# Editing a minibinder against an IrrE N-terminal-like domain-containing protein

Target, an IrrE N-terminal-like domain-containing protein: MAKSSKWHPWRYIRDHHPHLRVHFVDPAEGSAGHVTRRGIEIDKTCNQAERRSTLTHELTHYERGPVPDHPYFGPREERVVERLTARQLIELDHLVDALLWTRGRVNDDTAEELWVDLEVLETRIQHLTPRERDYVEREITRRQP

Starting minibinder: MASAEEIRAESGSAAEAIERLHAEIAEVDEVLARALARRREKGVSPEELLELERDAYEIVRSR

Folding the sequences together gives this model.
């Protein structure tokens, strides 16, 4: 039996945070999503891939909780959340498959295969651990025609 | 001012590096030092705390 490995933030919220509401709202200045007291807000103009990515990002903020009220923390926390979100959105074997399809290219076509934007893909690759990088390189070499 | 990397290399442990970096930050920006201390109290890992202190130190150093 084939197992789905695709990340489903909607299913995850239903199962682990059943009282967390997700609202689709008019675009907010400078952001596609927010965590608020009433739940998560997502820009209503986002397409399906953007909704999945944005919801995953805001869910990561929600689970990590607030940071101290000092300007140092906000930007830093955002970078951490971006890194964690990219890891959640792009499973390692899916990255290998996409790279094989695009013949090793890291571009918009690769990102489209993974249902993310290029920035998310670049973040995932930039933060591969040495062990993960070795795995990806070995799998590409082994499966390359 | 020594870099955060130099302070880490000179330190015998991550904990020593954290305390040295924090002390230097506190001398320049007590408000930031207190915010870092509040984050530490919430139980972040030693690895995350070191990253926080190193990054904050470099910001202060660059002023």
């Amino acid at each position: 039996m084939a197992k789905s490995s695709k990340w489903h933030p909607w299913r995850y919220i239903r199962d682990h945070h059943p009282h967390l509401r997700v609202h689709f709202v008019d675009p907010a200045e400078g952001s596609a999503g927010h965590v608020t007291r009433r739940g998560i807000e997502i820009d209503k103009t986002c397409n399906q891939a953007e909704r999945r990515s944005t919801l995953t990002h805001e869910l990561t903020h929600y689970e990590r909780g607030p940071v101290p009220d000092h300007p140092y923390f906000g930007p830093r926390e955002e970078r951490v959340v971006e890194r964690l979100t990219a890891r959640q959105l792009i499973e390692l074997d899916h990255l290998v498959d996409a790279l094989l399809w695009t013949r090793g290219r890291v571009n918009d076509d690769t990102a489209e295969e993974l249902w993310v934007d290029l920035e998310v893909l670049e973040t995932r690759i930039q933060h591969l651990t040495p062990r993960e990088r070795d795995y990806v390189e070995r799998e590409i070499t082994r499966r390359q025609p | 001012m020594a870099s955060a990397e130099e302070i880490r290399a000179e330190s015998g442990s991550a904990a020593e590096a954290i305390e040295r970096l924090h002390a230097e930050i506190a001398e320049v920006d007590e408000v930031l030092a207190r915010a870092l201390a509040r984050r530490r109290e919430k139980g972040v890992s030693p690895e995350e705390l070191l990253e926080l202190e190193r990054d904050a130190y470099e910001i202060v150093r660059s002023r």

All structures and binding outcomes here are computed, and only experiments could confirm them.

## E51→A + D55→L

What happens when two acids on binder helix 4 become alanine and leucine? Predicted binding is weaker than for the starting design. E51 and D55 both form salt bridges with target R76, and D55 also rests against target Y72. The variant cannot be placed reliably on the target, plausibly because neutral side chains give up that charge pairing.

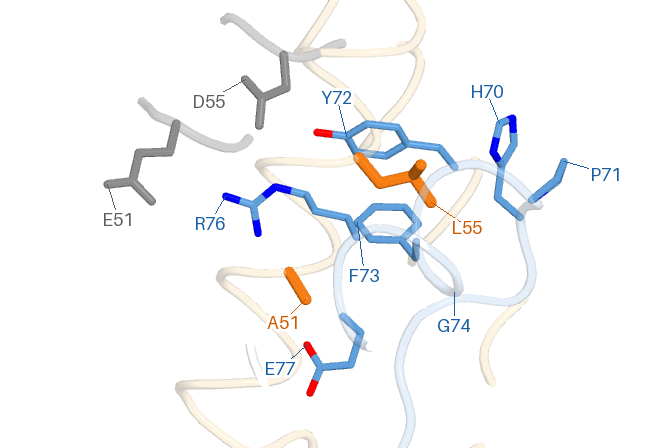
E51→A + D55→L on the earlier pose, with old side chains gray, new ones orange and target residues, including Y72 and R76, blue. These views use one predicted model apiece and draw its polar contacts as dashes; a bond that most other predictions lack is treated as absent in the text.

## R39→K

Does it matter whether position 39, on binder helix 3, holds arginine or lysine? Lysine comes out behind in the prediction. R39 lies against target F73, near the like charge of target R64. Lysine keeps the charge but lacks arginine's broad, flat tip, so shape may matter, although the variant's placement is too uncertain to tell.

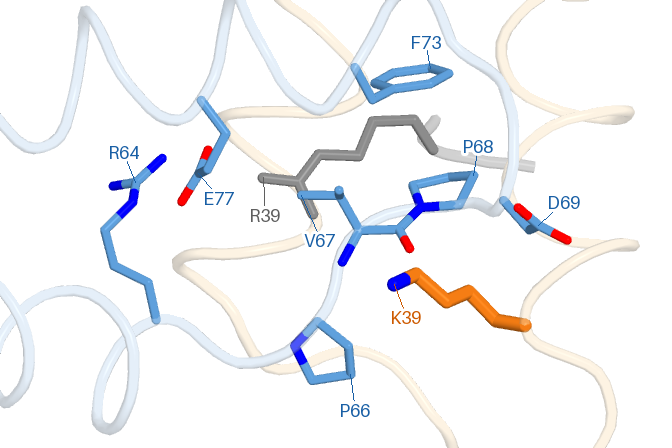
R39→K on the earlier pose, with target R64, F73 and E77.

## A35→I + R39→K + L52→M

What if that lysine comes with isoleucine at 35 and methionine at 52? This variant is also expected to be a weaker binder. The original residues all touch target F73, and L52, on helix 4, also meets target R76 and Y72, with a backbone hydrogen bond to the latter. No dependable arrangement emerges, and the edits' effects cannot be separated.

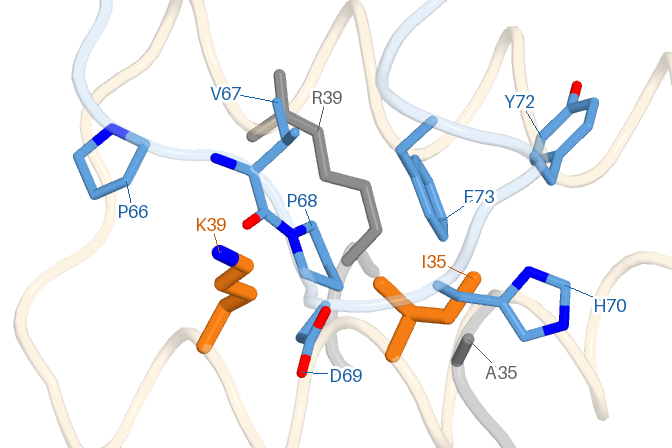
A35→I and R39→K on the earlier pose, near target P68 and F73.

## L32→H + L52→D

How do histidine and aspartate fare in place of two binder leucines? They come out behind in the prediction. L32, on helix 3, leans on target H70, while L52 meets target Y72, F73 and R76. The new contacts are uncertain, but burying a charged aspartate against aromatic rings would probably be costly.

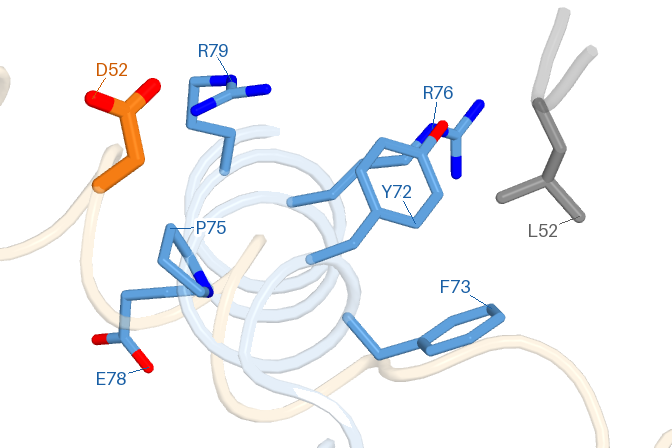
L52→D on the earlier pose, with target Y72, F73 and R76.

## R39→V

What about a small, uncharged valine at binder position 39? Predicted binding is weaker, and the starting sequence remains the working design. Valine removes a positive charge near target R64 but may be too short to reach target F73 as arginine does. Without a reliable pose, that remains an inference.

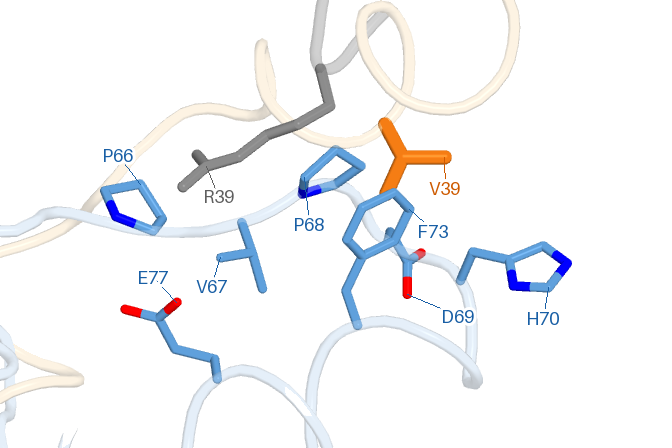
R39→V on the earlier pose, with target P68, F73 and E77.

## A35→F

What does a phenylalanine do in place of A35 on binder helix 3? The variant comes out ahead in the prediction and becomes the working design. Alanine touches only F73 on the target, whereas the ring also reaches P68. Aromatic rings fit well against proline, which may explain the gain.

The binder shifts too: D55 gains a hydrogen bond to target Y72, and D55 and I59 now both meet target F73.

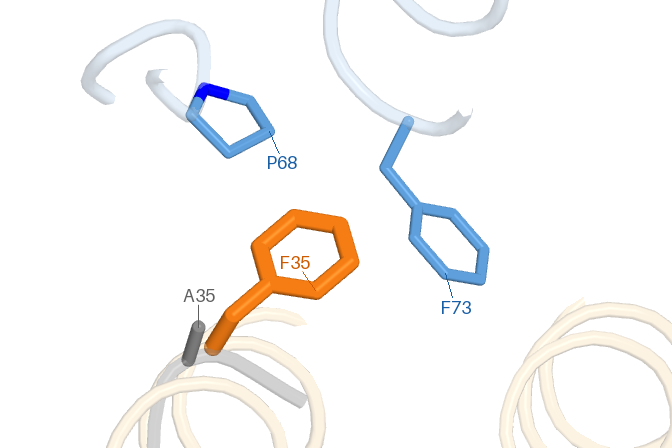
A35→F with target P68 and F73, the old binder overlaid on the new pose.

## E30→R

Does reversing the charge at position 30 on binder helix 3 change anything? Predicted binding is much weaker. E30 has no steady partner on the target and the variant has no reliable placement, so contacts do not explain this result.

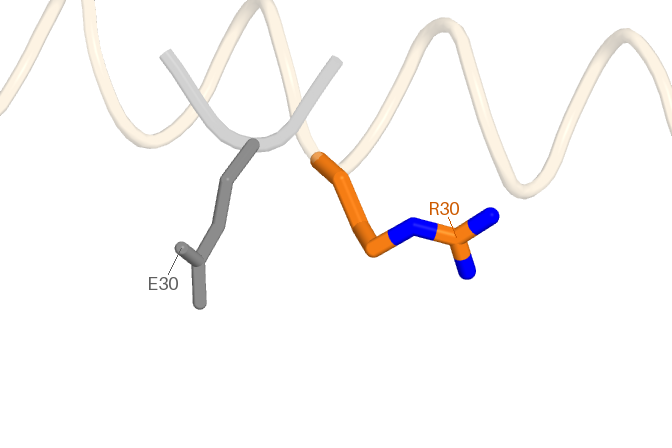
E30→R on the earlier pose, with no target residue near enough to draw.

## L32→V

What if binder L32 is shortened to valine? The variant is expected to be a much weaker binder. In the shifted pose, L32 sits against target F73. Valine is also nonpolar but may fall short of that ring, though its contacts cannot be established.

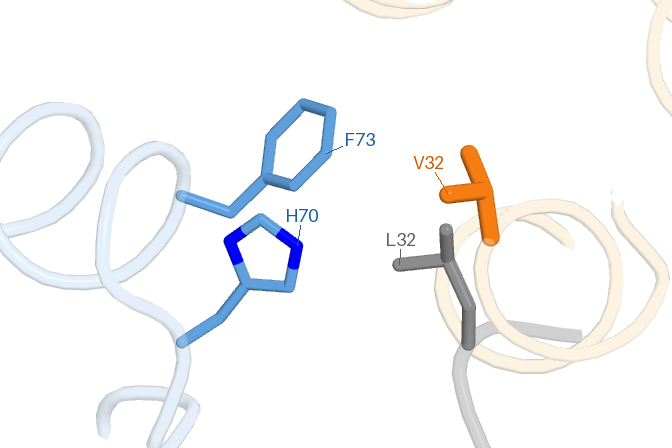
L32→V with target H70 and F73.

## L32→H

And histidine at the same position? It comes out far behind in the prediction, with no convincing docked arrangement. Taken with valine, this suggests that the contact with target F73 needs both leucine's reach and its nonpolar surface.

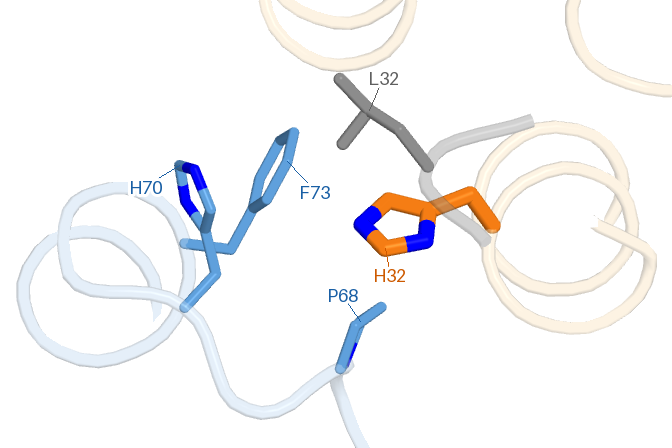
L32→H with target P68, H70 and F73.

## R39→E + D55→L + A56→T

How does the binder respond to glutamate at 39, leucine at 55 and threonine at 56? Predicted binding is much weaker. In the working design, R39 hydrogen-bonds to the backbone of target R64 and P66 and pairs with target E77. D55 hydrogen-bonds to target Y72, and A56 lies against target F73. Glutamate could repel E77 and leucine's side chain cannot hydrogen-bond, but the pose is unresolved and no single edit can be blamed.

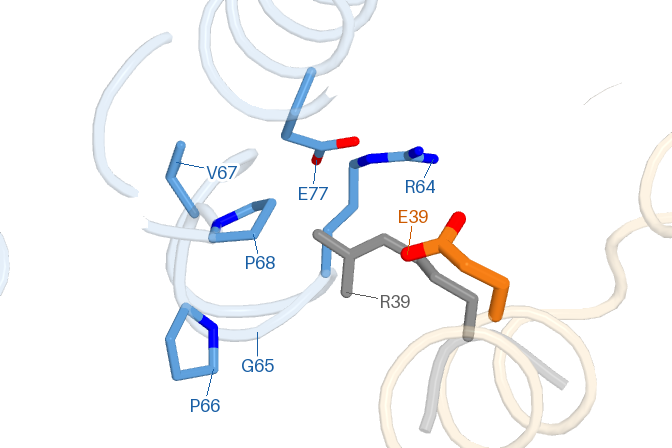
R39→E on the earlier pose, with target R64, P66 and E77.

## R38→F + D55→R

What follows from phenylalanine at 38 on helix 3 and arginine at 55 on helix 4? The pair comes out far behind in the prediction. Binder R38 only grazes target P66, while D55 engages target Y72 and F73. Arginine at 55 might be repelled by nearby target R76, though the new contacts are unknown and either edit could contribute.

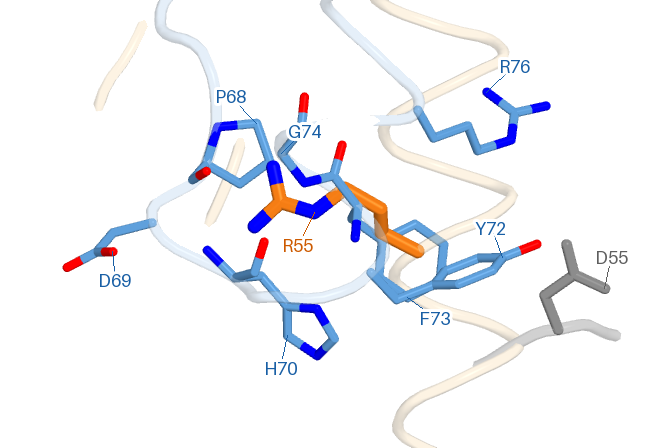
D55→R on the earlier pose, with target Y72, F73 and R76.

## F35→A + R39→L + E51→D

What if binder position 35 returns to alanine, with leucine at 39 and aspartate at 51? The variant is expected to be a much weaker binder, and it finds no settled pose. It removes the ring that meets target P68 and F73, drops the charge paired with target E77, and shortens the acid that reaches target R76. Any of these could matter.

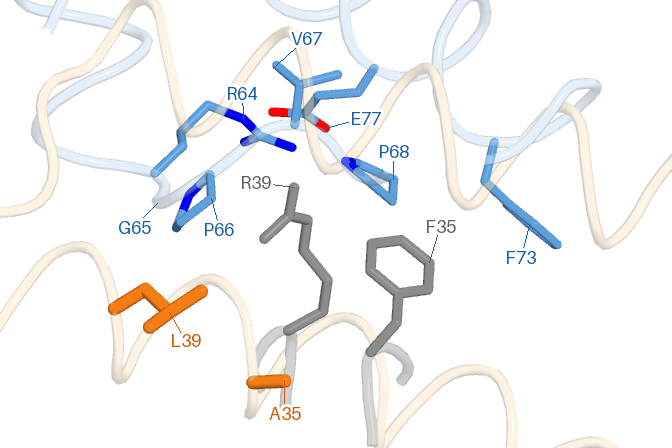
F35→A and R39→L on the earlier pose, with target R64, P68, F73 and E77.

## F35→S + A56→L

What about less bulk at binder position 35 and more at 56? Serine and leucine together come out far behind in the prediction. Both original residues touch target F73, and F35 also covers target P68. Serine probably leaves that surface exposed and leucine may crowd it, but no trustworthy pose is available to check.

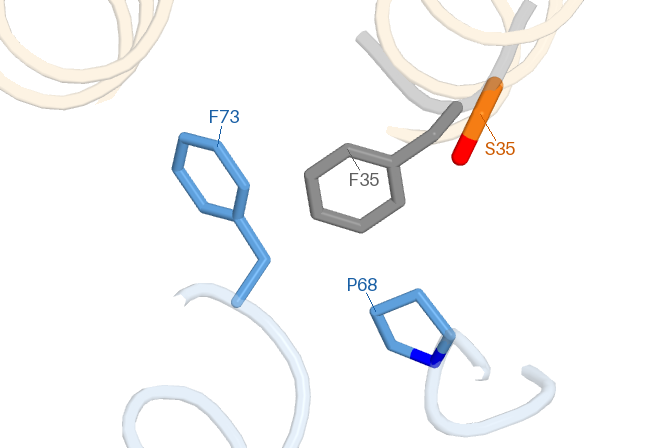
F35→S on the earlier pose, with target P68 and F73.

## F35→W + I59→Y

How do tryptophan at 35 and tyrosine at 59, on helix 4, compare? Predicted binding is stronger, and both edits enter the working design. W35 keeps the contacts with target P68 and F73. Y59 meets target Y72 and F73, as isoleucine does, and extends to H70.

Meanwhile, binder E51 loses its salt bridge with target R76, and D55 loses its hydrogen bond and packing with target Y72. Broader aromatic packing seems to outweigh those losses, although neither edit is tested alone.

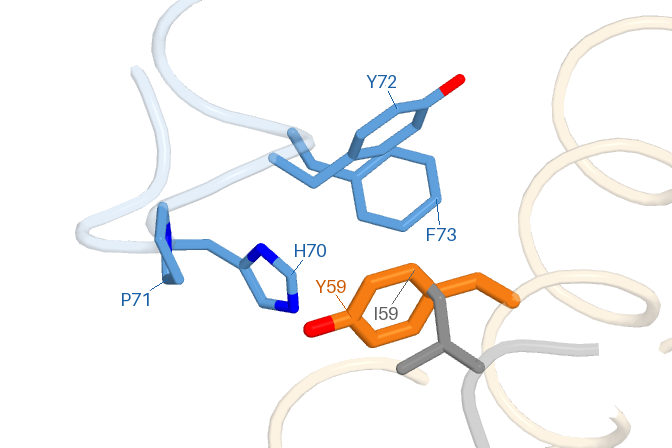
I59→Y with target H70, P71, Y72 and F73.

## L52→W

What does another tryptophan do, this time at binder position 52? Predicted binding is much weaker. L52 fits against target F73 and R76, and the variant cannot be docked with confidence. The large, rigid ring may not fit where leucine does.

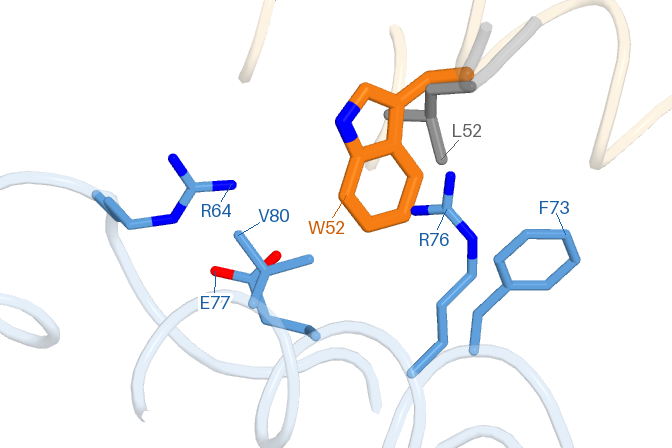
L52→W with target R64, F73, R76, E77 and V80.

## R39→I + K42→R + V44→I

What happens with isoleucine at 39 and arginine at 42 on binder helix 3, plus isoleucine at 44 in the adjoining loop? The variant comes out ahead in the prediction, and all three edits are kept.

I39 only brushes target R64 and E77, giving up arginine's hydrogen bond and salt bridge but also its like charge beside R64. R42 retains lysine's packing against R64 and adds hydrogen bonds to the backbone of target Y62 and E63. Those residues lie at a helix end, where exposed carbonyls often suit arginine. Binder position 44 still just skims target R64, and W35 gains contact with target E77.

R42 may compensate for the loss of R39, whose replacement accompanies weaker predicted binding in every earlier case, but no variant isolates its effect.

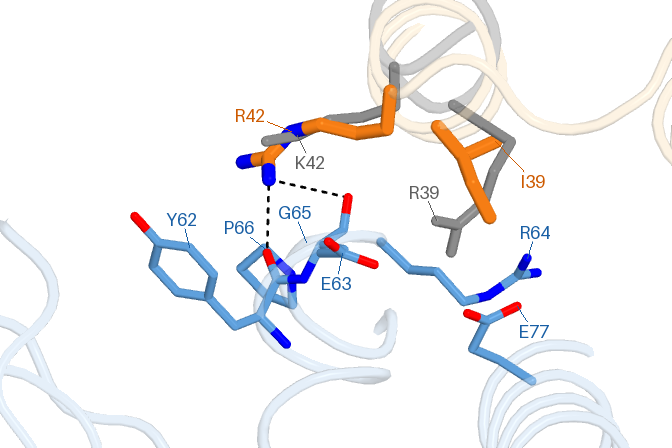
R39→I and K42→R with target Y62, E63, R64 and E77.

## The resulting design and what the target wants

The best design carries A35→W + R39→I + K42→R + V44→I + I59→Y and is expected to be a much stronger binder than the start, with a confidently modelled interface.

Final sequence: MASAEEIRAESGSAAEAIERLHAEIAEVDEVLARWLARIRERGISPEELLELERDAYEYVRSR

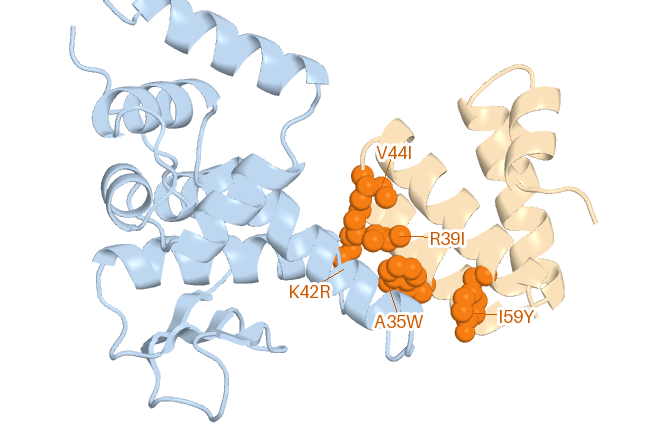
The whole final complex, with the target pale blue, the binder pale orange and side chains that differ from the start as orange spheres.

The predictions favor a closely fitted, largely nonpolar surface around target F73. On the binder, that means leucines at 32 and 52, an aromatic ring at 35 reaching target P68, and tyrosine at 59 spanning target H70, Y72 and F73. A small alanine at 56 completes the patch, though it is never edited alone.

Around this patch, they favor polar partners: binder R42 at the backbone of target Y62 and E63, binder E48 (never edited) paired with target R64, and binder D55 paired with target R76.

They disfavor a shorter or polar residue at binder position 32, tryptophan at 52 and, for reasons unexplained, arginine at 30. Combinations that shrink 35, enlarge 56, put a charge at 52 or remove the acid at 55 also fall behind. Replacing R39 is favored only as isoleucine, alongside R42 and I44, in a binder already carrying W35 and Y59.